Scientist: The target is a DUF2116 family Zn-ribbon domain-containing protein from a Bacteroidales bacterium. Its site is mostly helical, mixing charged and hydrophobic side chains, and the binder is a nanobody.

The target sequence: MGYDKNIRKMPVCLECGNRIRYGRTDKKFCCEDCRTKHHNDLARAGRSFRNKVIAIINRNYEILDGILRMGMDSADLVDLSALGFAPGMVTSYRHIGKHDVFTCYDIKYIMTKTRIYSIVKINNLSVNLQIKTEMKDQ

The starting nanobody: EVQLVESGGGQVETGGSLRLSCQASGSNEPLEVYAWFRQRPGKEREFVATIPPDESETTYGSSVKGRFTISRDNAKSTVYLQMNSLKPEDTAVYYCYALFKNGTSWGQGTQVTVSS

Predicted complex (target, then binder):
Amino acid sequence: MGYDKNIRKMPVCLECGNRIRYGRTDKKFCCEDCRTKHHNDLARAGRSFRNKVIAIINRNYEILDGILRMGMDSADLVDLSALGFAPGMVTSYRHIGKHDVFTCYDIKYIMTKTRIYSIVKINNLSVNLQIKTEMKDQ
Amino acid sequence: EVQLVESGGGQVETGGSLRLSCQASGSNEPLEVYAWFRQRPGKEREFVATIPPDESETTYGSSVKGRFTISRDNAKSTVYLQMNSLKPEDTAVYYCYALFKNGTSWGQGTQVTVSS
């Protein structure tokens, strides 16, 4: 009776689901192998998500770079979306004057609800200075 | 790295048809999006059509919608542009564009001339 009641109050392992037979009632894993596997799986999932986000930003960069190589400095967001552009996936944003100014790595642009324009590749050492200078020229 | 070669350009009368092809080579990666752009005489390059990998959502520029059809053959790494009801305003150099995971590529262009 008492032995069975004590066993029933022990927690289950978060990894394998087996009831933990010994130790404190706040123990989370039945063994070191289960604890290690659980934490390794969580770390792997975290890295996978960040890589997916980076891949989306990289795709945006390739689209913008390809547009620049064609000699274009603007495009409709509908056309960009057809190429796979994801407008919310940027590396930086600033609201400067009347404009929403974005960057994707070393490419800067202004975005409205329907278009992007003033697309330019900038020097990484001068990103913030070039944004301020171009805004002043507007 | 990826090379795109357009073909099928030429001269055609108003109301006629042409089919452009663009073959991709030199890539170890799947091509994701194909597109066509064009540059008319004295004009900037402009969007014509796109086709995604699953072919489910083609998109067309307003001046060509209903007359042009984009399609792709993934086994041949080839994209096509069927141009019907051609007008003199369609006279341009047509450029193929491909997006893949780690880059983009542009073709050298093919001339299409539509005579009155």
């Amino acid at each position: 009776m008492g032995y069975d009641k004590n066993i029933r109050k022990m927690p289950v392992c978060l990894e394998c689901g087996n009831r933990i037979r010994y130790g404190r009632t706040d123990k989370k894993f039945c063994c070191e192998d289960c604890r290690t596997k659980h934490h390794n799986d969580l770390a792997r999932a975290g890295r996978s998500f960040r890589n997916k986000v980076i891949a989306i930003i990289n795709r945006n960069y390739e689209i913008l770079d390809g547009i620049l190589r064609m000699g274009m400095d603007s495009a409709d967001l509908v056309d960009l979306s057809a190429l796979g552009f994801a407008p919310g996936m940027v590396t930086s944003y600033r609201h400067i004057g009347k404009h929403d100014v974005f960057t994707c790595y070393d490419i800067k642009y202004i975005m409205t609800k329907t278009r992007i324009y003033s697309i330019v590749k900038i020097n990484n050492l001068s990103v913030n200075l070039q944004i301020k200078t171009e805004m002043k020229d507007q | 790295e990826v090379q795109l070669v357009e073909s099928g350009g030429g001269q055609v009368e108003t109301g006629g048809s042409l089919r452009l092809s663009c073959q991709a080579s030199g890539s170890n990666e799947p091509l994701e999006v194909y597109a066509w752009f064009r540059q008319r005489p004295g004009k900037e390059r402009e969007f014509v059509a796109t086709i995604p990998p699953d072919e489910s959502e083609t998109t067309y520029g307003s001046s060509v919608k209903g007359r042009f059809t984009i399609s792709r053959d993934n086994a041949k790494s080839t994209v096509y542009l069927q141009m019907n009801s051609l007008k003199p305003e369609d006279t341009a150099v047509y450029y193929c564009y491909a997006l893949f995971k780690n880059g983009t590529s542009w073709g050298q262009g093919t001339q299409v001339t539509v005579s009155s």

Colleague: All the structures and binding effects we discuss are computed, not measured. Numbering runs sequentially along each chain, without an antibody scheme. Each candidate is built on and compared with the best design so far, the incumbent.

Scientist: Is predicted binding weaker or stronger with P52H and G103M?

Colleague: Stronger, so both mutations carry forward. In CDR2, P52 has no stable contact, whereas histidine hydrogen-bonds to the backbone of target A82. CDR3 position 103 only grazes target E62 either way, and framework F37 gains contact with target M70. The new bond is a plausible cause, but neither mutation is tested alone.

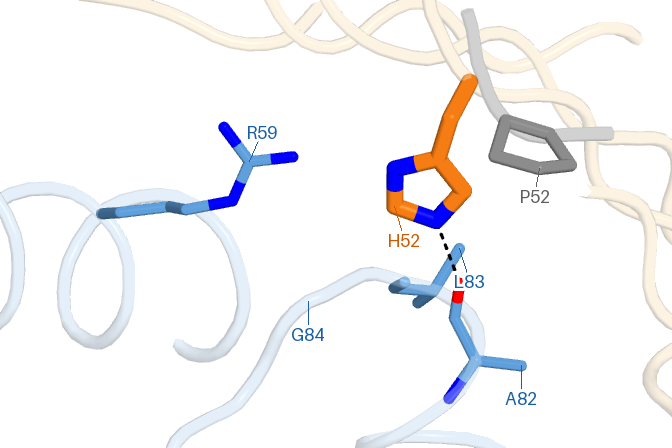
P52H near target R59, A82, L83 and G84, with the old side chain gray, the new one orange and target residues blue. Here and below, any dashes link polar atoms that lie close in one sampled model; only those that persist from model to model count as bonds in the text.

Scientist: Is N102D a predicted improvement or a regression?

Colleague: Neither; it performs on par, and the incumbent stays. This CDR3 residue hardly reaches target E62 as either asparagine or aspartate, which may be why the added charge matters little.

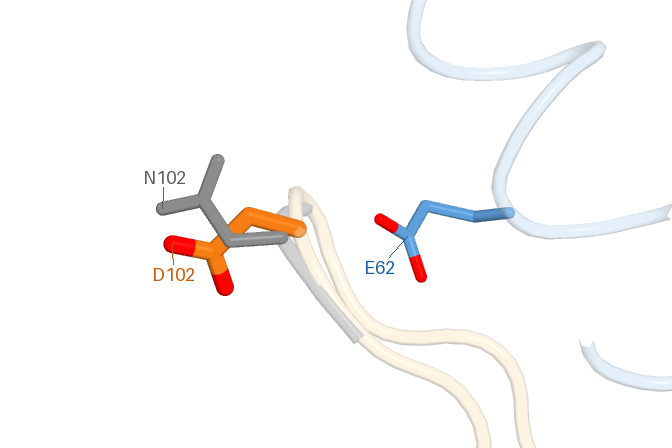
N102D beside target E62.

Scientist: Does T104N leave modelled binding intact?

Colleague: Yes, and it improves it, giving a new incumbent. In CDR3, threonine rests against target E62 and G66 and hydrogen-bonds to R69. Asparagine still bonds to target R69 and adds bonds to D65 and to E62, including its backbone. Its amide both donates and accepts hydrogen bonds, which seems to suit this charged patch. Binder Y97 also gains a bond to the target E62 backbone, while F37 loses target M70.

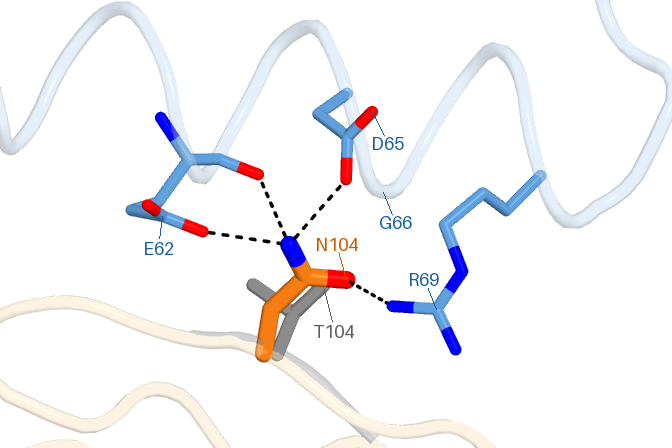
T104N among target E62, D65, G66 and R69.

Scientist: Is complex formation predicted to be favoured or disfavoured by L99G with N102T?

Colleague: Strongly disfavoured. In the incumbent's CDR3, L99 lies against target R59, E62 and I63, while N102 skims N58 and E62. The candidate cannot be placed reliably on the target, so its contacts are unknown. Losing leucine's bulk and loosening the loop with glycine could explain this, though N102T may contribute.

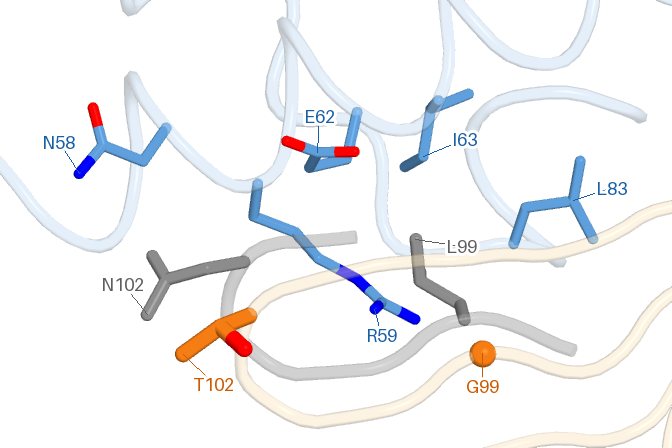
L99G and N102T with target N58, R59, E62, I63 and L83.

Scientist: Would you class N104H as affinity-enhancing, affinity-reducing or neutral?

Colleague: Affinity-reducing, by prediction. Histidine keeps hydrogen bonds to target E62 and leans on D65 and G66, but loses asparagine's bonds to D65 and R69. The ring probably cannot reproduce the amide's geometry.

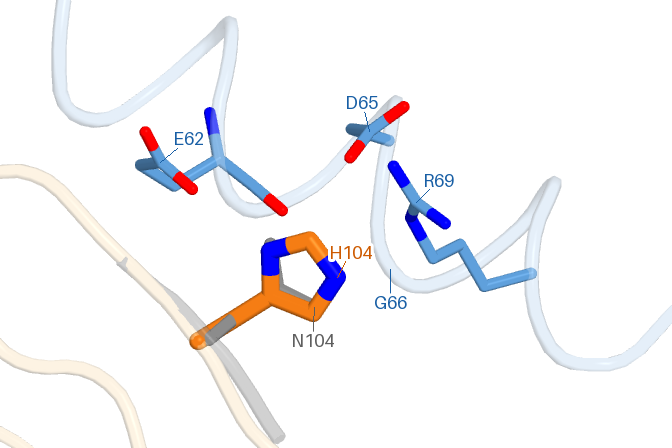
N104H among target E62, D65, G66 and R69.

Scientist: Weaker or stronger with H52Y and N104Y?

Colleague: Much weaker in the prediction. Y52 keeps the bond to the target A82 backbone and adds one to that of G84. Y104 lies against target E62, D65 and G66, but bonds only to D65. Binder Y97 and L99 lose their contacts with target E62, and binder E44 comes near the like-charged target D73. Disruption around CDR3 may outweigh the added bond, but the mutations' effects are not separated.

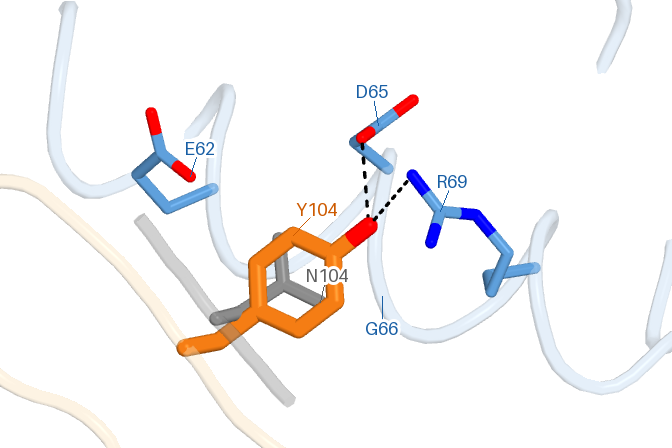
N104Y among target E62, D65, G66 and R69.

Scientist: Is E32L with L99F an improvement or a regression over the incumbent?

Colleague: A predicted regression. In CDR1, E32 forms a salt bridge with target R59, whereas uncharged leucine finds no lasting partner. F99 retains the contacts of L99 and also reaches target L83, while binder Y97 shifts from target L83 to G66. Either the lost charge pair or the bulkier ring could be responsible.

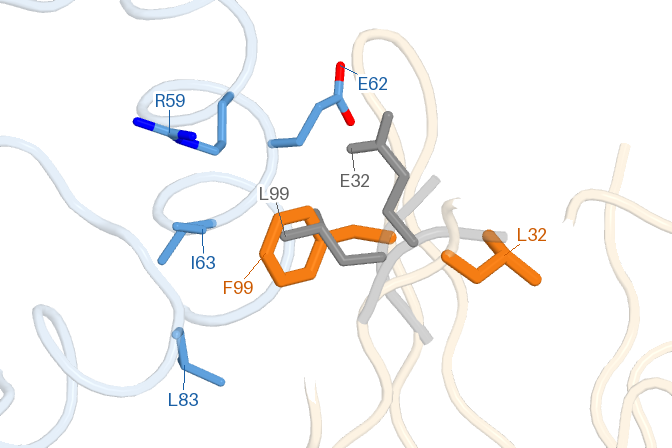
L99F and E32L with target R59, E62, I63 and L83.

Scientist: Does A35S leave binding intact?

Colleague: No, it impairs predicted binding. This CDR1 position only brushes target L83 before and after, so the contacts do not explain the loss. A hydroxyl may be unwelcome in nonpolar surroundings.

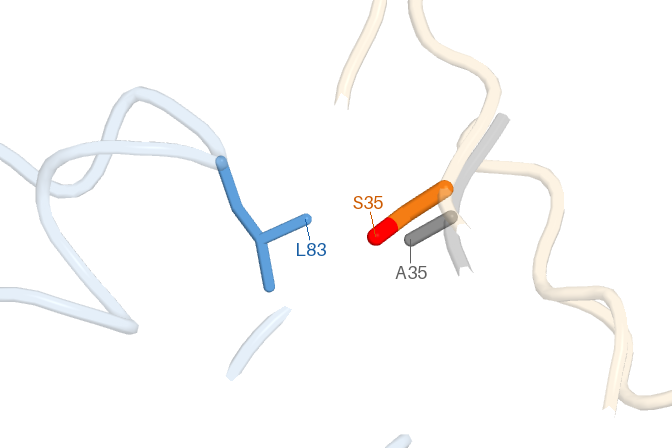
A35S beside target L83.

Scientist: Do V33I and A35G favour or disfavour the complex?

Colleague: They are expected to disfavour it greatly. In CDR1, V33 lightly touches target R59 and L83, and isoleucine keeps only the touch on L83. Glycine loses alanine's slight contact with target L83, and binder Y97 loses its bond to target E62. These changes look small for such a loss, so the pair may help shape the nanobody's binding surface.

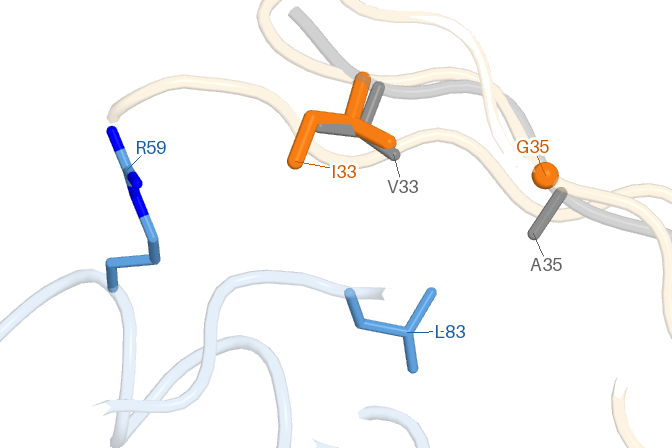
V33I and A35G with target R59 and L83.

Scientist: How would you classify T50S with T59F for affinity?

Colleague: As affinity-enhancing in the prediction, and this candidate becomes the incumbent. Both CDR2 threonines sit against target A82. Now S50 hydrogen-bonds to that residue's backbone while F59 rests against it, and binder F37 and H52 gain contact with target L83. A smaller hydroxyl side chain and a broad ring may fit this spot more closely, though neither earns the credit alone.

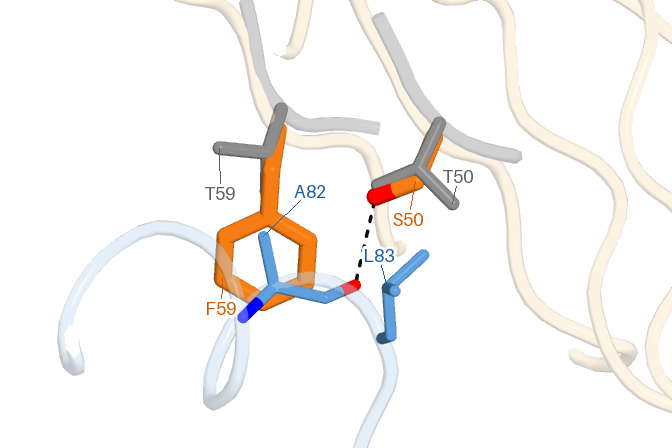
T50S and T59F with target A82 and L83.

Scientist: Is the binder weaker or stronger with L99F alone?

Colleague: Weaker, as computed. Phenylalanine keeps leucine's contacts with target R59 and I63 but loses E62, and binder N104 no longer nestles against E62 either. This suggests that leucine's shape matters more than extra hydrophobic area.

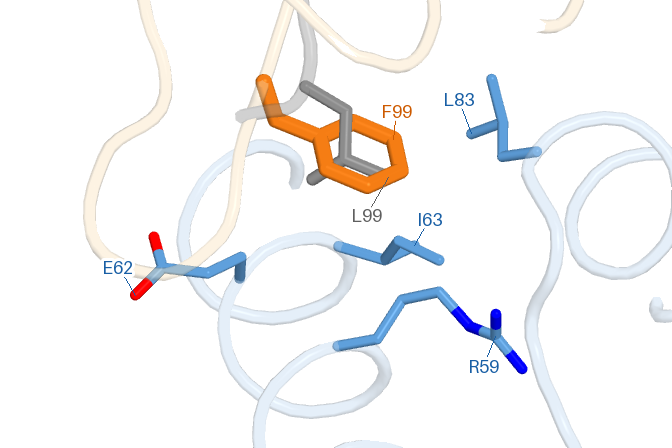
L99F with target R59, E62, I63 and L83.

Scientist: Is H52E an improvement or a regression?

Colleague: A large predicted regression. Histidine bonds to the target A82 backbone and lies against L83; glutamate holds neither contact. Binder N104 also loses part of its hold on target E62. Glutamate cannot donate a hydrogen bond to a backbone carbonyl, and its charge is probably costly beside leucine.

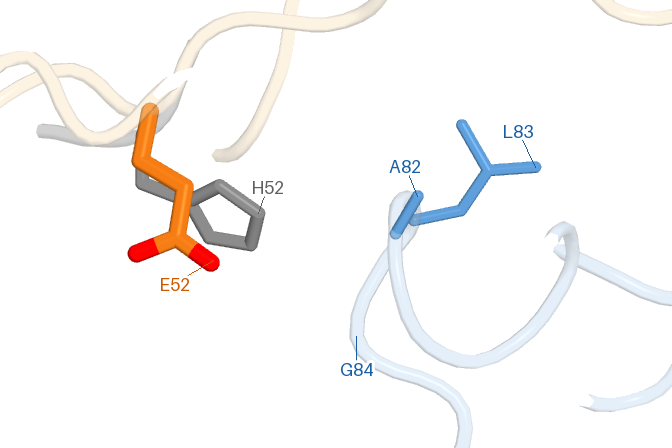
H52E near target A82, L83 and G84.

Scientist: Does binding stay intact with N104F and S105G?

Colleague: No, modelled binding is impaired. Phenylalanine spreads over target E62, D65, G66 and R69, but gives up asparagine's hydrogen bonds, which in this incumbent go to E62 and D65. Next along CDR3, glycine loses serine's faint contact with target R69. Binder H52 also loses target L83, and Y97 its bond to target E62. Nonpolar contact seems a poor substitute for the polar network, although S105G may share the blame.

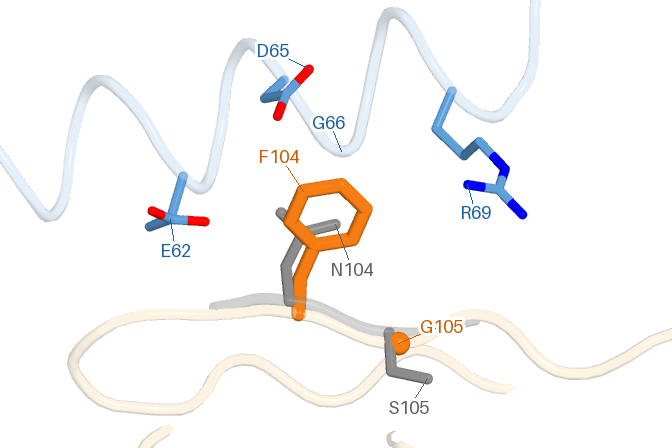
N104F and S105G with target E62, D65, G66 and R69.

Scientist: Is complex formation favoured or disfavoured by Y97F?

Colleague: Neither; predicted formation is about the same, so the incumbent stays. Without its hydroxyl, this CDR3 ring loses the bond to the target E62 backbone, but keeps L83 and gains G66. Binder N104 loses some contact with target E62. The hydroxyl's bond appears dispensable, or is offset by the new contact.

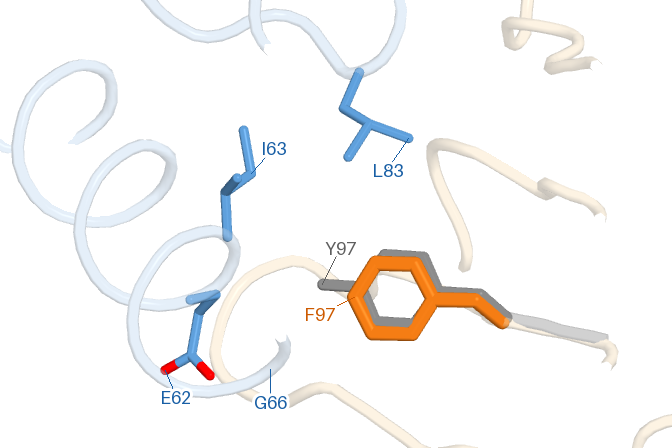
Y97F with target E62, I63, G66 and L83.

Scientist: Is N104G with S105F affinity-enhancing, affinity-reducing or neutral?

Colleague: Sharply affinity-reducing, by prediction. The incumbent's N104 bonds to target E62 and D65, and S105 grazes R69. No dependable binding arrangement emerges for the candidate, so I can only infer that removing the amide, adding a bulky neighbour, or both, unsettles CDR3.

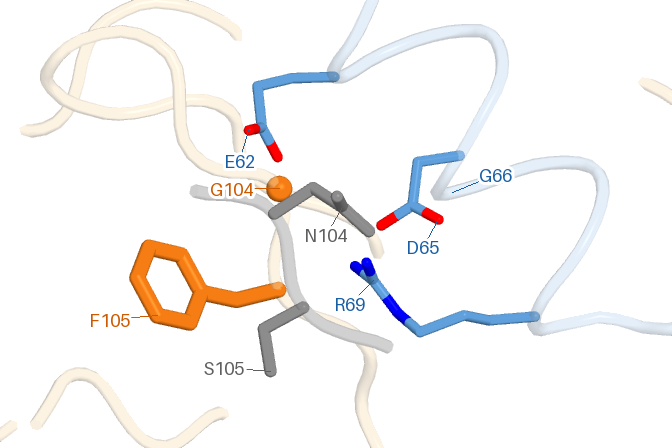
N104G and S105F with target E62, D65, G66 and R69.

Scientist: Which design comes out best overall?

Colleague: The one carrying T50S, P52H, T59F, G103M and T104N. It is predicted to bind far better than the start, with a confidently modelled interface.

Its sequence: EVQLVESGGGQVETGGSLRLSCQASGSNEPLEVYAWFRQRPGKEREFVASIHPDESETFYGSSVKGRFTISRDNAKSTVYLQMNSLKPEDTAVYYCYALFKNMNSWGQGTQVTVSS

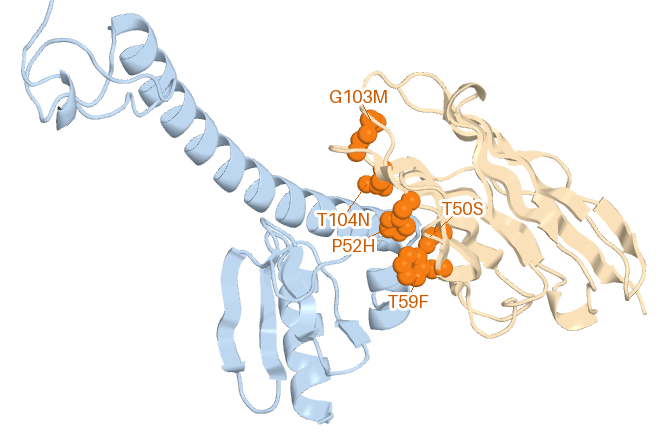
The whole final complex, with the target pale blue, the binder pale orange and side chains that differ from the start as orange spheres.

Scientist: What does this target want from a binder?

Colleague: At target E62 and D65, the predictions favour a compact hydrogen-bonding side chain at binder position 104, where asparagine beats threonine and histidine. Against target R59, E62 and I63, they favour leucine at 99. Either tyrosine or phenylalanine serves at 97.

Around target A82 and L83, they favour hydrogen-bond donors that reach the backbone, with nonpolar surface alongside, as binder S50, H52 and F59 together provide. The best design also keeps the salt bridge from E32 to target R59, and framework contacts from F37 to target L83, R45 to M70 and M72, F47 to D79 and A82, and W106 to G66 and M70, though no candidate isolates their value.

On the binder, the predictions argue against glutamate at 52, phenylalanine at 99 and serine at 35. Candidates with large rings at 104, or glycine at 35, 99, 104 or 105, also fare worse, mostly alongside another mutation. Even lightly touching residues such as V33 and A35 look worth keeping.